The target was an XRE family transcriptional regulator from Gammaproteobacteria: MSKLAQKIKLRMSELGINQQELAELVGLSQVSVHKLVSGKTGSTTKIFEIAKALQCDPSWLVGDEDVPVEINHTKSAAESNANWSGGIETWDDSTPLRDDEVEIPFLNEVELSAGNGAVCSKEYEGPKLRFSKATLRRGNIQQENVVCVNISGNSMEPVMPNRATVGVDTGEKYVVDGDIYAIDHDGLLRIKILQNLPGGGLRLRSFNSDEYPDENYDAESRKLIRIIGRIFWYSVLTFK

The starting design was a 73-residue minibinder: GEVVLLIRVEDENGNVVEFEVVIDIDDDDGDVALVEVLQLRGPPDRETQLEATRVMRREVREVIREYRRRRRR

A model of the two together, with the target as the first chain:
Amino acid sequence: MSKLAQKIKLRMSELGINQQELAELVGLSQVSVHKLVSGKTGSTTKIFEIAKALQCDPSWLVGDEDVPVEINHTKSAAESNANWSGGIETWDDSTPLRDDEVEIPFLNEVELSAGNGAVCSKEYEGPKLRFSKATLRRGNIQQENVVCVNISGNSMEPVMPNRATVGVDTGEKYVVDGDIYAIDHDGLLRIKILQNLPGGGLRLRSFNSDEYPDENYDAESRKLIRIIGRIFWYSVLTFK
Amino acid sequence: GEVVLLIRVEDENGNVVEFEVVIDIDDDDGDVALVEVLQLRGPPDRETQLEATRVMRREVREVIREYRRRRRR
């Protein structure tokens, strides 16, 4: 059972809330709540609502700490600012796909890293997001290259806030200075502004530069950084 | 309802950022359910992108405010 599921169960028990009540509080179906509690991935768009309904800290809820341990987080040398799996719930496949829609996979970091630049090596069965074909056409984006991930943390604020969903074009791996990329940095998924440096180096930049200063890597240390793809799209789900 | 904005921001140096923004606004209460941003053209630098984002967010808020005003008549 995932730590997320364990923490949700713990808080539900402590508050005396059943699955139906949690579903109503957060705007999910009872089936969706059941999937969360049983250890399947849930929607990232609802993590804050779940935390609010369960009267707990969202970072505790999604963190890697064991239940019921408080965790100390530090802004260490290389932060992870995106989450792979378990963030967004794919919903009810019974709704027909519209002619102007396509389904885009959410990949976990193992699948994306293991793709080795070939994202079609195996059929995908995980969670999906429905996308407008017009959006992809306007961005000149090939559907088969697109994956989605979630932002975690505040390093790309105010442009891409915590819990934003971002679209990654895995066909665009050449660094254009100033563009935003998803990268595999020594096993960490990171989303950063990239800039080529003289001598084959790479600069990683955050929009929240006060808290997250620029990181410069020479050609040798850059070898630990693999470009996954260019960010072309993002969404923010709440303005209430 | 769905509102689509095309926003072009040009700074003093001629750097351009272009967005297509889709705003999903609840027809019943005017709540915004989703804002999707497609970056059609990126800037060469971070400061231009930050300013362009500030401008884009201001335009989105104005559209939301005008939409709500019309719904309350």
């Amino acid at each position: 059972m995932s730590k997320l599921a364990q923490k949700i169960k713990l808080r539900m028990s402590e508050l005396g809330i059943n699955q139906q009540e949690l579903a109503e509080l957060v705007g999910l179906s009872q089936v969706s709540v059941h999937k969360l509690v049983s250890g399947k991935t849930g929607s990232t768009t609802k993590i804050f609502e779940i935390a609010k309904a369960l009267q707990c800290d969202p970072s505790w809820l999604v963190g890697d700490e064991d239940v019921p341990v408080e965790i100390n987080h530090t802004k260490s040398a290389a932060e992870s600012n995106a989450n792979w799996s378990g963030g967004i719930e794919t919903w009810d496949d019974s709704t027909p796909l519209r002619d102007d829609e396509v389904e885009i996979p959410f990949l976990n970091e193992v699948e994306l890293s293991a793709g080795n630049g070939a994202v079609c090596s195996k059929e995908y069965e995980g969670p999906k997001l429905r996308f407008s074909k017009a959006t992809l056409r306007r961005g000149n984006i090939q559907q088969e290259n697109v994956v989605c991930v979630n932002i975690s943390g505040n390093s790309m604020e105010p442009v891409m806030p915590n819990r934003a969903t971002v679209g990654v074009d895995t066909g665009e791996k050449y660094v254009v200075d100033g563009d935003i990329y998803a990268i595999d940095h020594d096993g960490l998924l990171r989303i950063k502004i990239l800039q080529n440096l003289p001598g084959g180096g790479l600069r990683l930049r955050s929009f929240n530069s006060d808290e997250y200063p620029d990181e410069n890597y020479d050609a040798e240390s850059r070898k630990l950084i693999r470009i996954i793809g260019r960010i072309f799209w993002y969404s923010v789900l709440t303005f209430k | 309802g769905e509102v689509v904005l095309l926003i072009r921001v040009e700074d003093e140096n001629g750097n351009v950022v272009e967005f297509e923004v889709v705003i999903d606004i609840d027809d019943d209460d005017g709540d915004v359910a989703l804002v999707e941003v497609l970056q059609l053209r990126g800037p060469p630098d971070r400061e231009t992108q930050l300013e362009a984002t500030r401008v884009m967010r201001r335009e989105v808020r104005e559209v939301i405010r005008e939409y709500r005003r019309r719904r309350r008549r």

All structures and outcomes here were computed, so each verdict reflects a predicted interface and not a measured affinity.

The site centred on an exposed strand of the target. The binder's third strand and the following loop ran alongside it, with binder V35, V37 and Q39 making backbone hydrogen bonds to target V236, Y234 and F232. The binder's helix covered a nonpolar patch formed by target P158, V159 and F207. Salt bridges joined binder E20 to target R138 and binder R46 to target D214.

Step 1 changed the binder's third strand, V to F at position 32 and E to W at position 36, and predicted binding was essentially untouched. V32 had rested against target F239, whereas F32 only grazed target T238 in a shifted pose. W36 kept the glutamate's contacts with target W233 and S235 and also reached L129. Together the larger side chains brought no net gain, and the starting design remained the current lead.

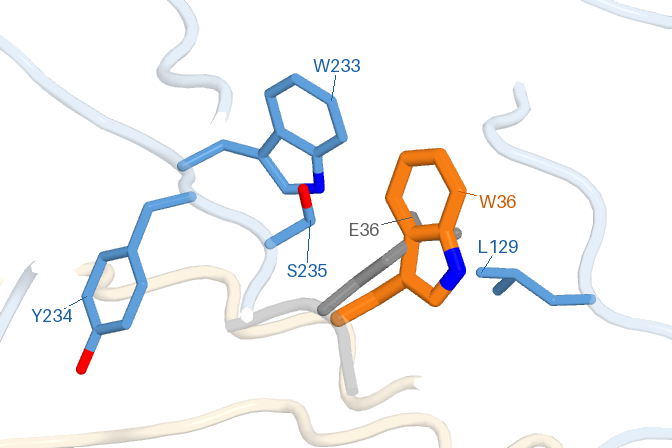
E to W at binder position 36, with the old side chain in gray, the new one in orange and target L129, W233, Y234 and S235 in blue. Here and below, any dashes link polar atoms that lie close in one sampled model; the text follows the consensus of the predictions, so the two can differ.

Following L to V at position 50 in step 2, the modelled complex showed about the same binding. The pose moved, but this helix residue still lay against target P158 and F207. A smaller aliphatic side chain apparently served the patch about as well, and the current lead kept its leucine.

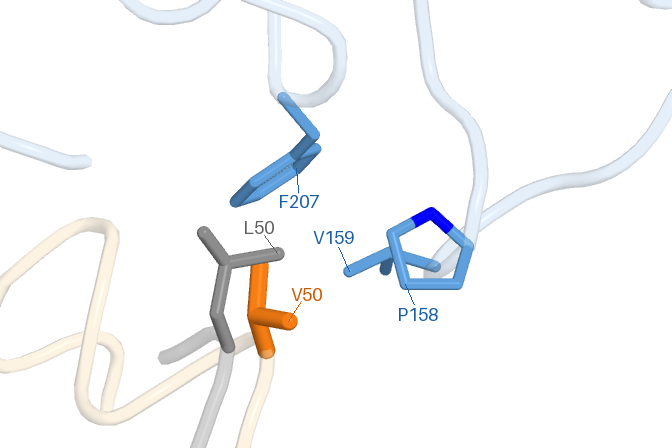
L to V at binder position 50, beside target P158, V159 and F207.

Step 3 combined D to Y at position 31, V to K at 32, L to Y at 34 and R to Q at 46, and predicted affinity fell. Binder D31, V32 and L34 had touched target K240, F239 and L237, while R46 had paired with target D214. The variant could not be placed reliably. Losing that salt bridge was a plausible cost, but the four mutations could not be separated.

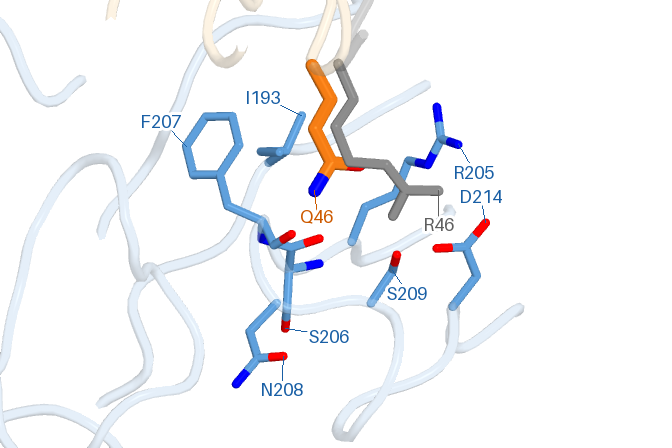
R to Q at binder position 46, overlaid on the earlier pose near target I193, R205, F207 and D214.

In step 4, G to D at position 42 was predicted to leave the binder less able to bind. This loop glycine had only brushed target D179, and no dependable pose emerged for the variant. The new carboxylate may have been repelled by D179, or the loop may have needed glycine's backbone freedom.

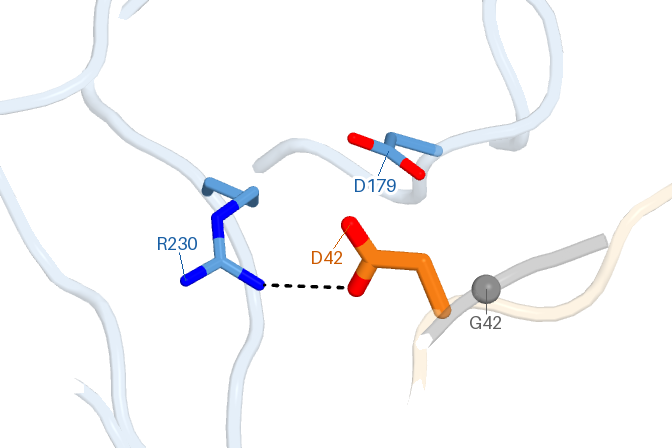
G to D at binder position 42, near target D179 and R230.

Step 5 introduced L to Y at position 50, and the computed verdict was impaired binding. Leucine had fitted against target P158 and F207, whereas the tyrosine variant's placement was uncertain. Since valine had been tolerated, the patch probably suited a compact aliphatic group better than a large ring with a polar tip.

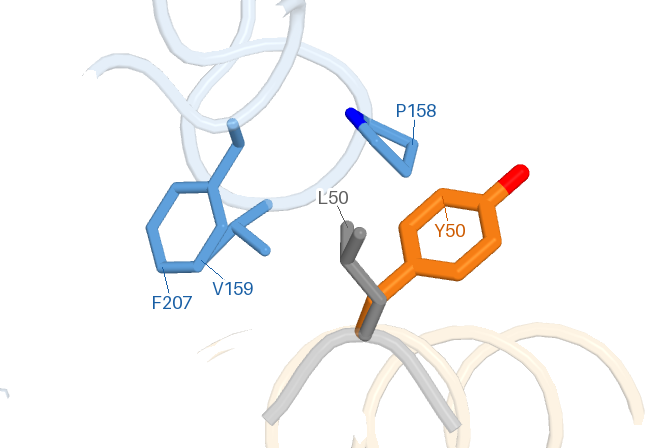
L to Y at binder position 50, beside target P158, V159 and F207.

Step 6 set T to V at position 53 against the current lead, and the predicted advantage went to the lead. In the helix, T53 had leaned on target V159, and the variant had no trustworthy pose. Valine resembles threonine in shape but lacks its hydroxyl, so polarity may have mattered, although the contacts did not show why.

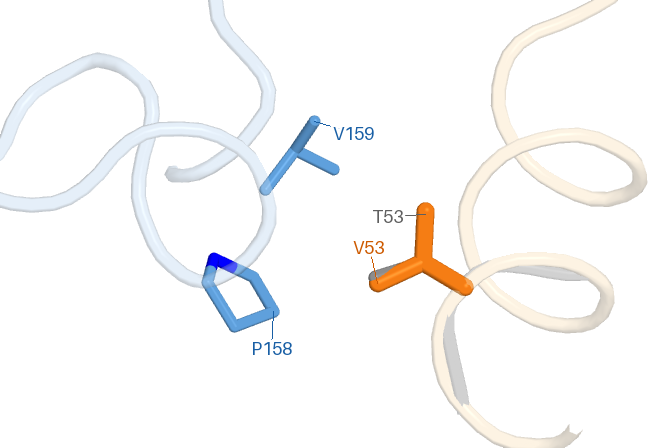
T to V at binder position 53, overlaid on the earlier pose near target P158 and V159.

Step 7 made V to K at position 32, A to H at 33, V to K at 35 and L to Y at 38, a set expected to compromise binding. Both valines of this third-strand set had contacted target F239, A33 had skimmed target V236 to T238, and L38 had sat against target T135 and F232. The variant's pose was unresolved. Charges beside F239 or extra bulk beside F232 could each have contributed.

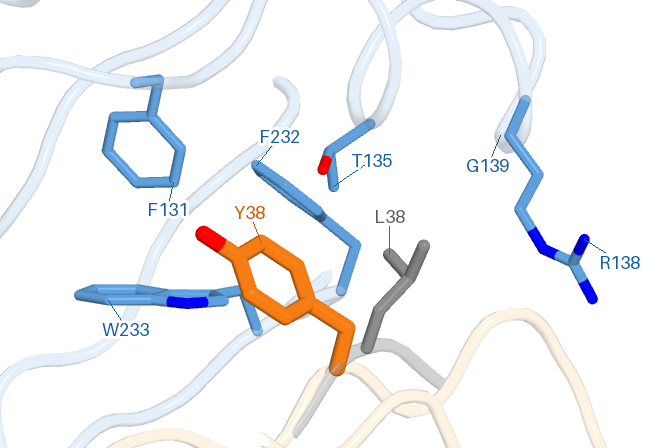
L to Y at binder position 38, among target T135, R138, F232 and W233.

After L to Y at position 40 in step 8, the modelled complex showed impaired binding. The loop leucine had made only glancing contact with target R138 and G139, and the variant could not be positioned with confidence. Such light contacts did not explain the loss.

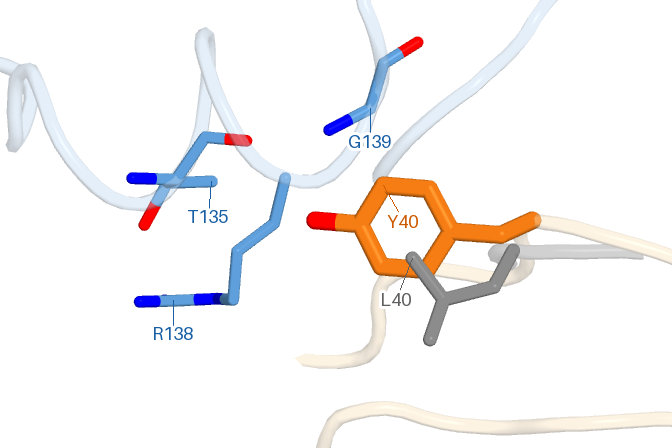
L to Y at binder position 40, overlaid on the earlier pose near target T135, R138 and G139.

With D to E at position 27 and E to Q at position 36 in step 9, predicted affinity rose. Loop position 27 had no persistent target contact before or after. The pose shifted, and Q36 lay on target W233 and S235 as the glutamate had. A neutral amide is generally easier to bury than a carboxylate, which may have helped, though neither mutation was tested alone. Both entered the current lead.

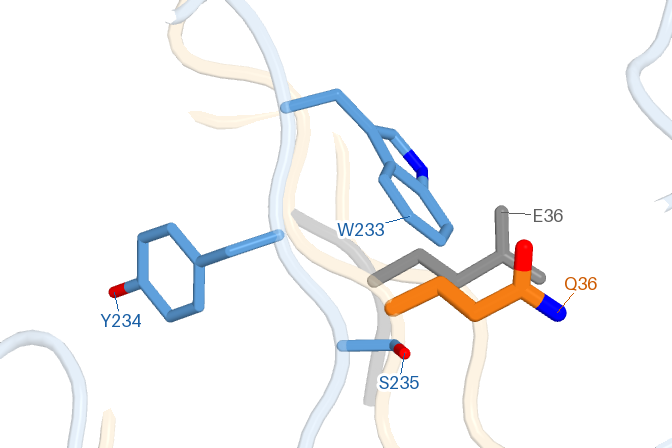
E to Q at binder position 36, beside target W233, Y234 and S235.

In step 10, V to A at position 35 with L to S at position 38 was expected to leave the binder less able to bind. V35 had shared a backbone hydrogen bond with target V236, and L38 had nestled among target T135, F232 and W233. No reliable pose was found. Alanine favors strands less than valine, and serine offers little nonpolar surface, so either could have loosened the third strand.

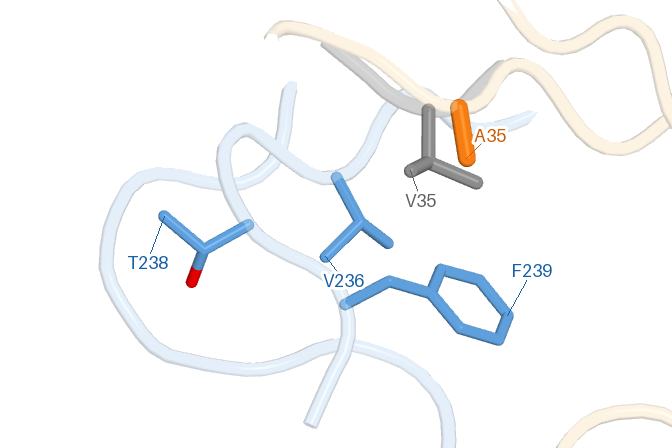
V to A at binder position 35, near target V236, T238 and F239.

When step 11 introduced D to Y at position 24, the computed verdict was no real change. D24, in the second strand, had grazed target W91, while Y24 found no lasting partner. The shifted pose brought binder Y67 against target W84 without net benefit, and the mutation was dropped.

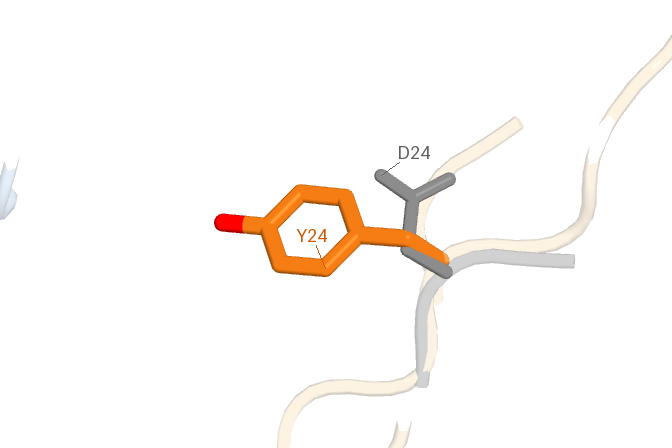
D to Y at binder position 24, with the old binder overlaid on the new pose and no target residue close enough to draw.

Step 12 compared E to R at position 2 with the current lead, and the prediction was a tie. E2, in the first strand, had no stable target contact, and R2 merely brushed target G87 and I88 as the pose moved. The lead stayed as it was.

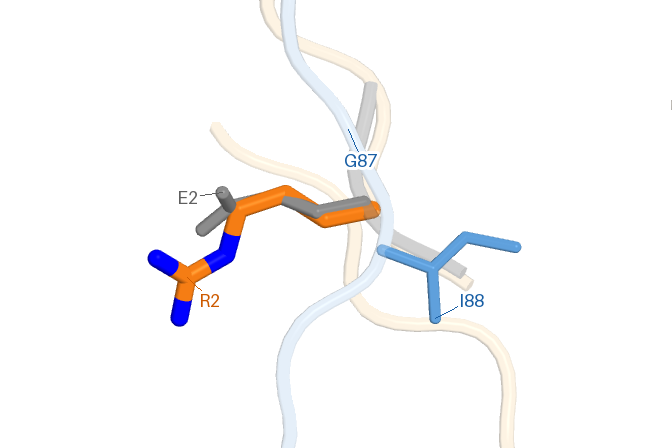
E to R at binder position 2, near target G87 and I88, with the old binder overlaid on the new pose.

Step 13 changed L to P at position 50 and R to Y at position 65, and predicted binding was compromised. L50 had covered target P158 and F207, whereas R65 had no regular partner on the target. The variant's placement was uncertain. Proline disrupts helical hydrogen bonding and was the likelier cause, but it was not tested alone.

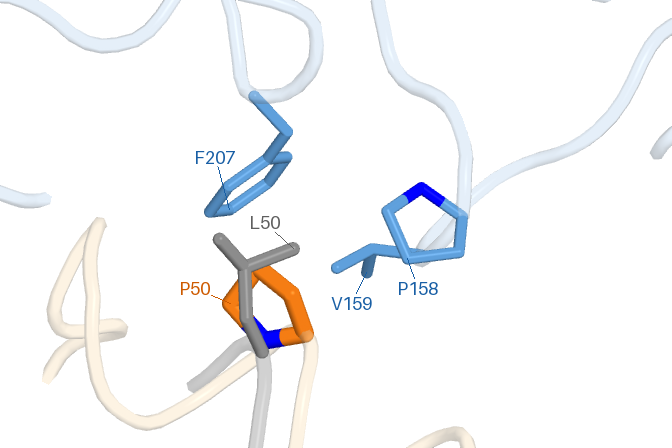
L to P at binder position 50, beside target P158, V159 and F207.

Following L to V at position 34, R to K at 46, R to E at 57 and R to G at 61 in step 14, modelled binding was severely impaired. Besides bridging to target D214, R46 had lain on target I193 and F207 and hydrogen-bonded to the S206 backbone. R57 had bonded to the backbone of target P158 and V159. L34 had touched the target only lightly, and R61 not consistently. No credible pose remained. Lysine cannot reproduce all of arginine's hydrogen bonds, glutamate cannot donate to backbone carbonyls, and glycine weakens helices, so several losses may have added up.

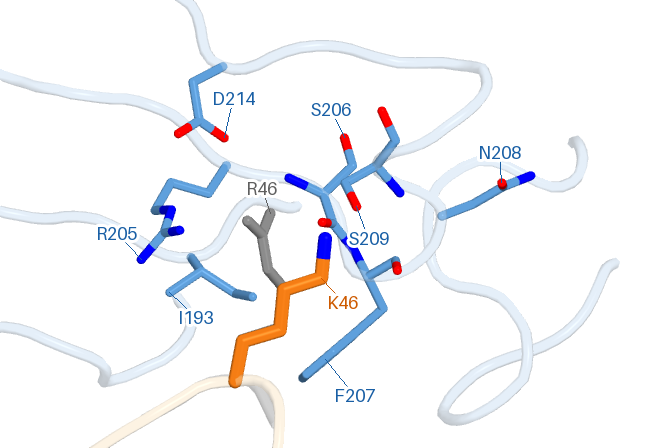
R to K at binder position 46, overlaid on the earlier pose near target I193, S206, F207 and D214.

With G to M at position 1 in step 15, computed affinity rose. Neither residue held a steady target contact from the start of the first strand, and binder L40 lost its packing against target R138. The contacts therefore did not explain the gain. M1 joined the current lead.

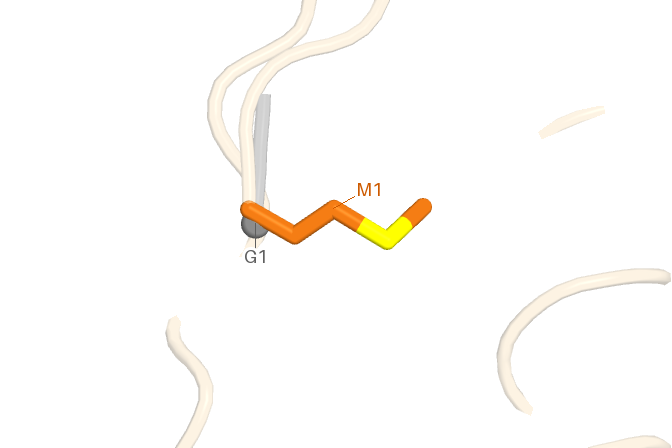
G to M at binder position 1, with the old binder overlaid on the new pose and no target residue close enough to draw.

In step 16, E to R at position 2, L to E at 34, Q to L at 39 and T to H at 53 were together predicted to leave the binder better able to bind. L39 kept the backbone hydrogen bond to target F232 and added packing against F232 and Y234, suitable aromatic partners for leucine. E34 still rested on target L237 and gained a hydrogen bond to S235. H53 retained the contact with target V159, while R2 came near the like charge of target R98. Binder Q49 also traded its contact with target F207 for a hydrogen bond to the G178 backbone. The additions at 34 and 39 offered a plausible explanation, though no mutation could be credited alone. All four were carried forward.

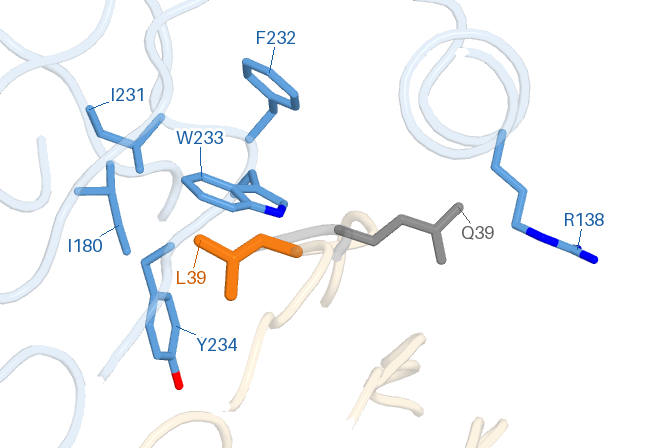
Q to L at binder position 39, among target I231, F232, W233 and Y234.

Step 17 introduced L to D at position 6, and the computed verdict was improved binding. L6, in the first strand, had made no sustained target contact, whereas D6 formed a salt bridge with target R138, the likely source of the gain. Binder R2 was also no longer close to target R98, and binder Q49 lost its bond to target G178. The mutation was kept.

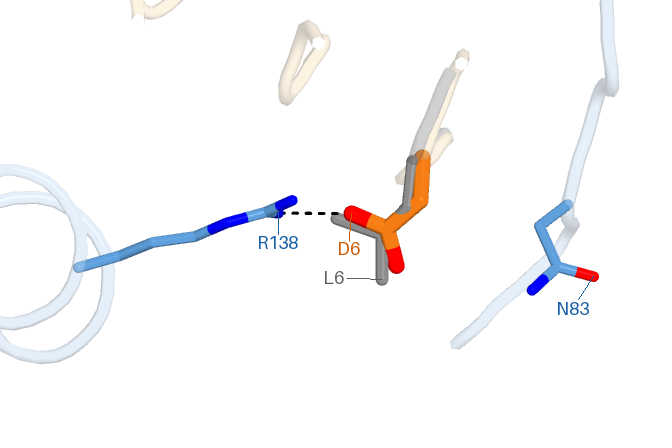
L to D at binder position 6, near target N83 and R138, with the old binder overlaid on the new pose.

That variant was the best design overall, predicted to bind far better than the start: MRVVLDIRVEDENGNVVEFEVVIDIDEDDGDVAEVQVLLLRGPPDRETQLEAHRVMRREVREVIREYRRRRRR

It carried M1, R2, D6, E27, E34, Q36, L39 and H53, and its interface was modelled with confidence. Here the binder's first strand also paired with the target, through backbone hydrogen bonds from binder R2, V4 and R8 to target E89, S85 and N81. Binder M1 now lay on target I88, and binder V3, L5 and V63 gathered around target W84.

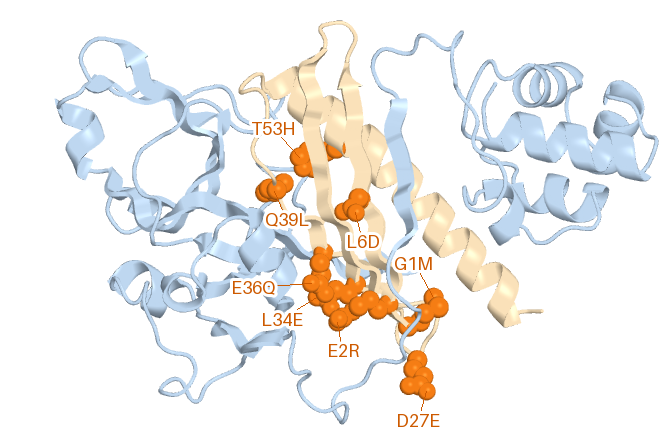
The final complex, with the target in pale blue, the binder in pale orange and side chains that differ from the start as orange spheres.

For this target, the predictions favored a binder that paired with two stretches of backbone, using positions 33 to 39 along target F232 to T238 and the first strand along target N81 to E89. They favored aliphatic residues at binder positions 35, 37, 38 and 39. Neutral Q36 and hydrogen-bonding E34 accompanied gains, although only in combination with other mutations. The preferred charges were complementary: binder D6 and E20 at target R138, binder R41 at target E172 and D179, and binder R46 at target D214. Over target P158, V159 and F207, the favored helix offered leucine or valine at 50, a polar residue able to pack at 53, and arginine at 57.

The predictions argued against tyrosine at binder position 40 or 50, aspartate at 42 and valine at 53, each unfavorable on its own. Less directly, because the evidence came from combined mutations, they argued against proline within the helix and against replacing binder V35, L38, R46 or R57.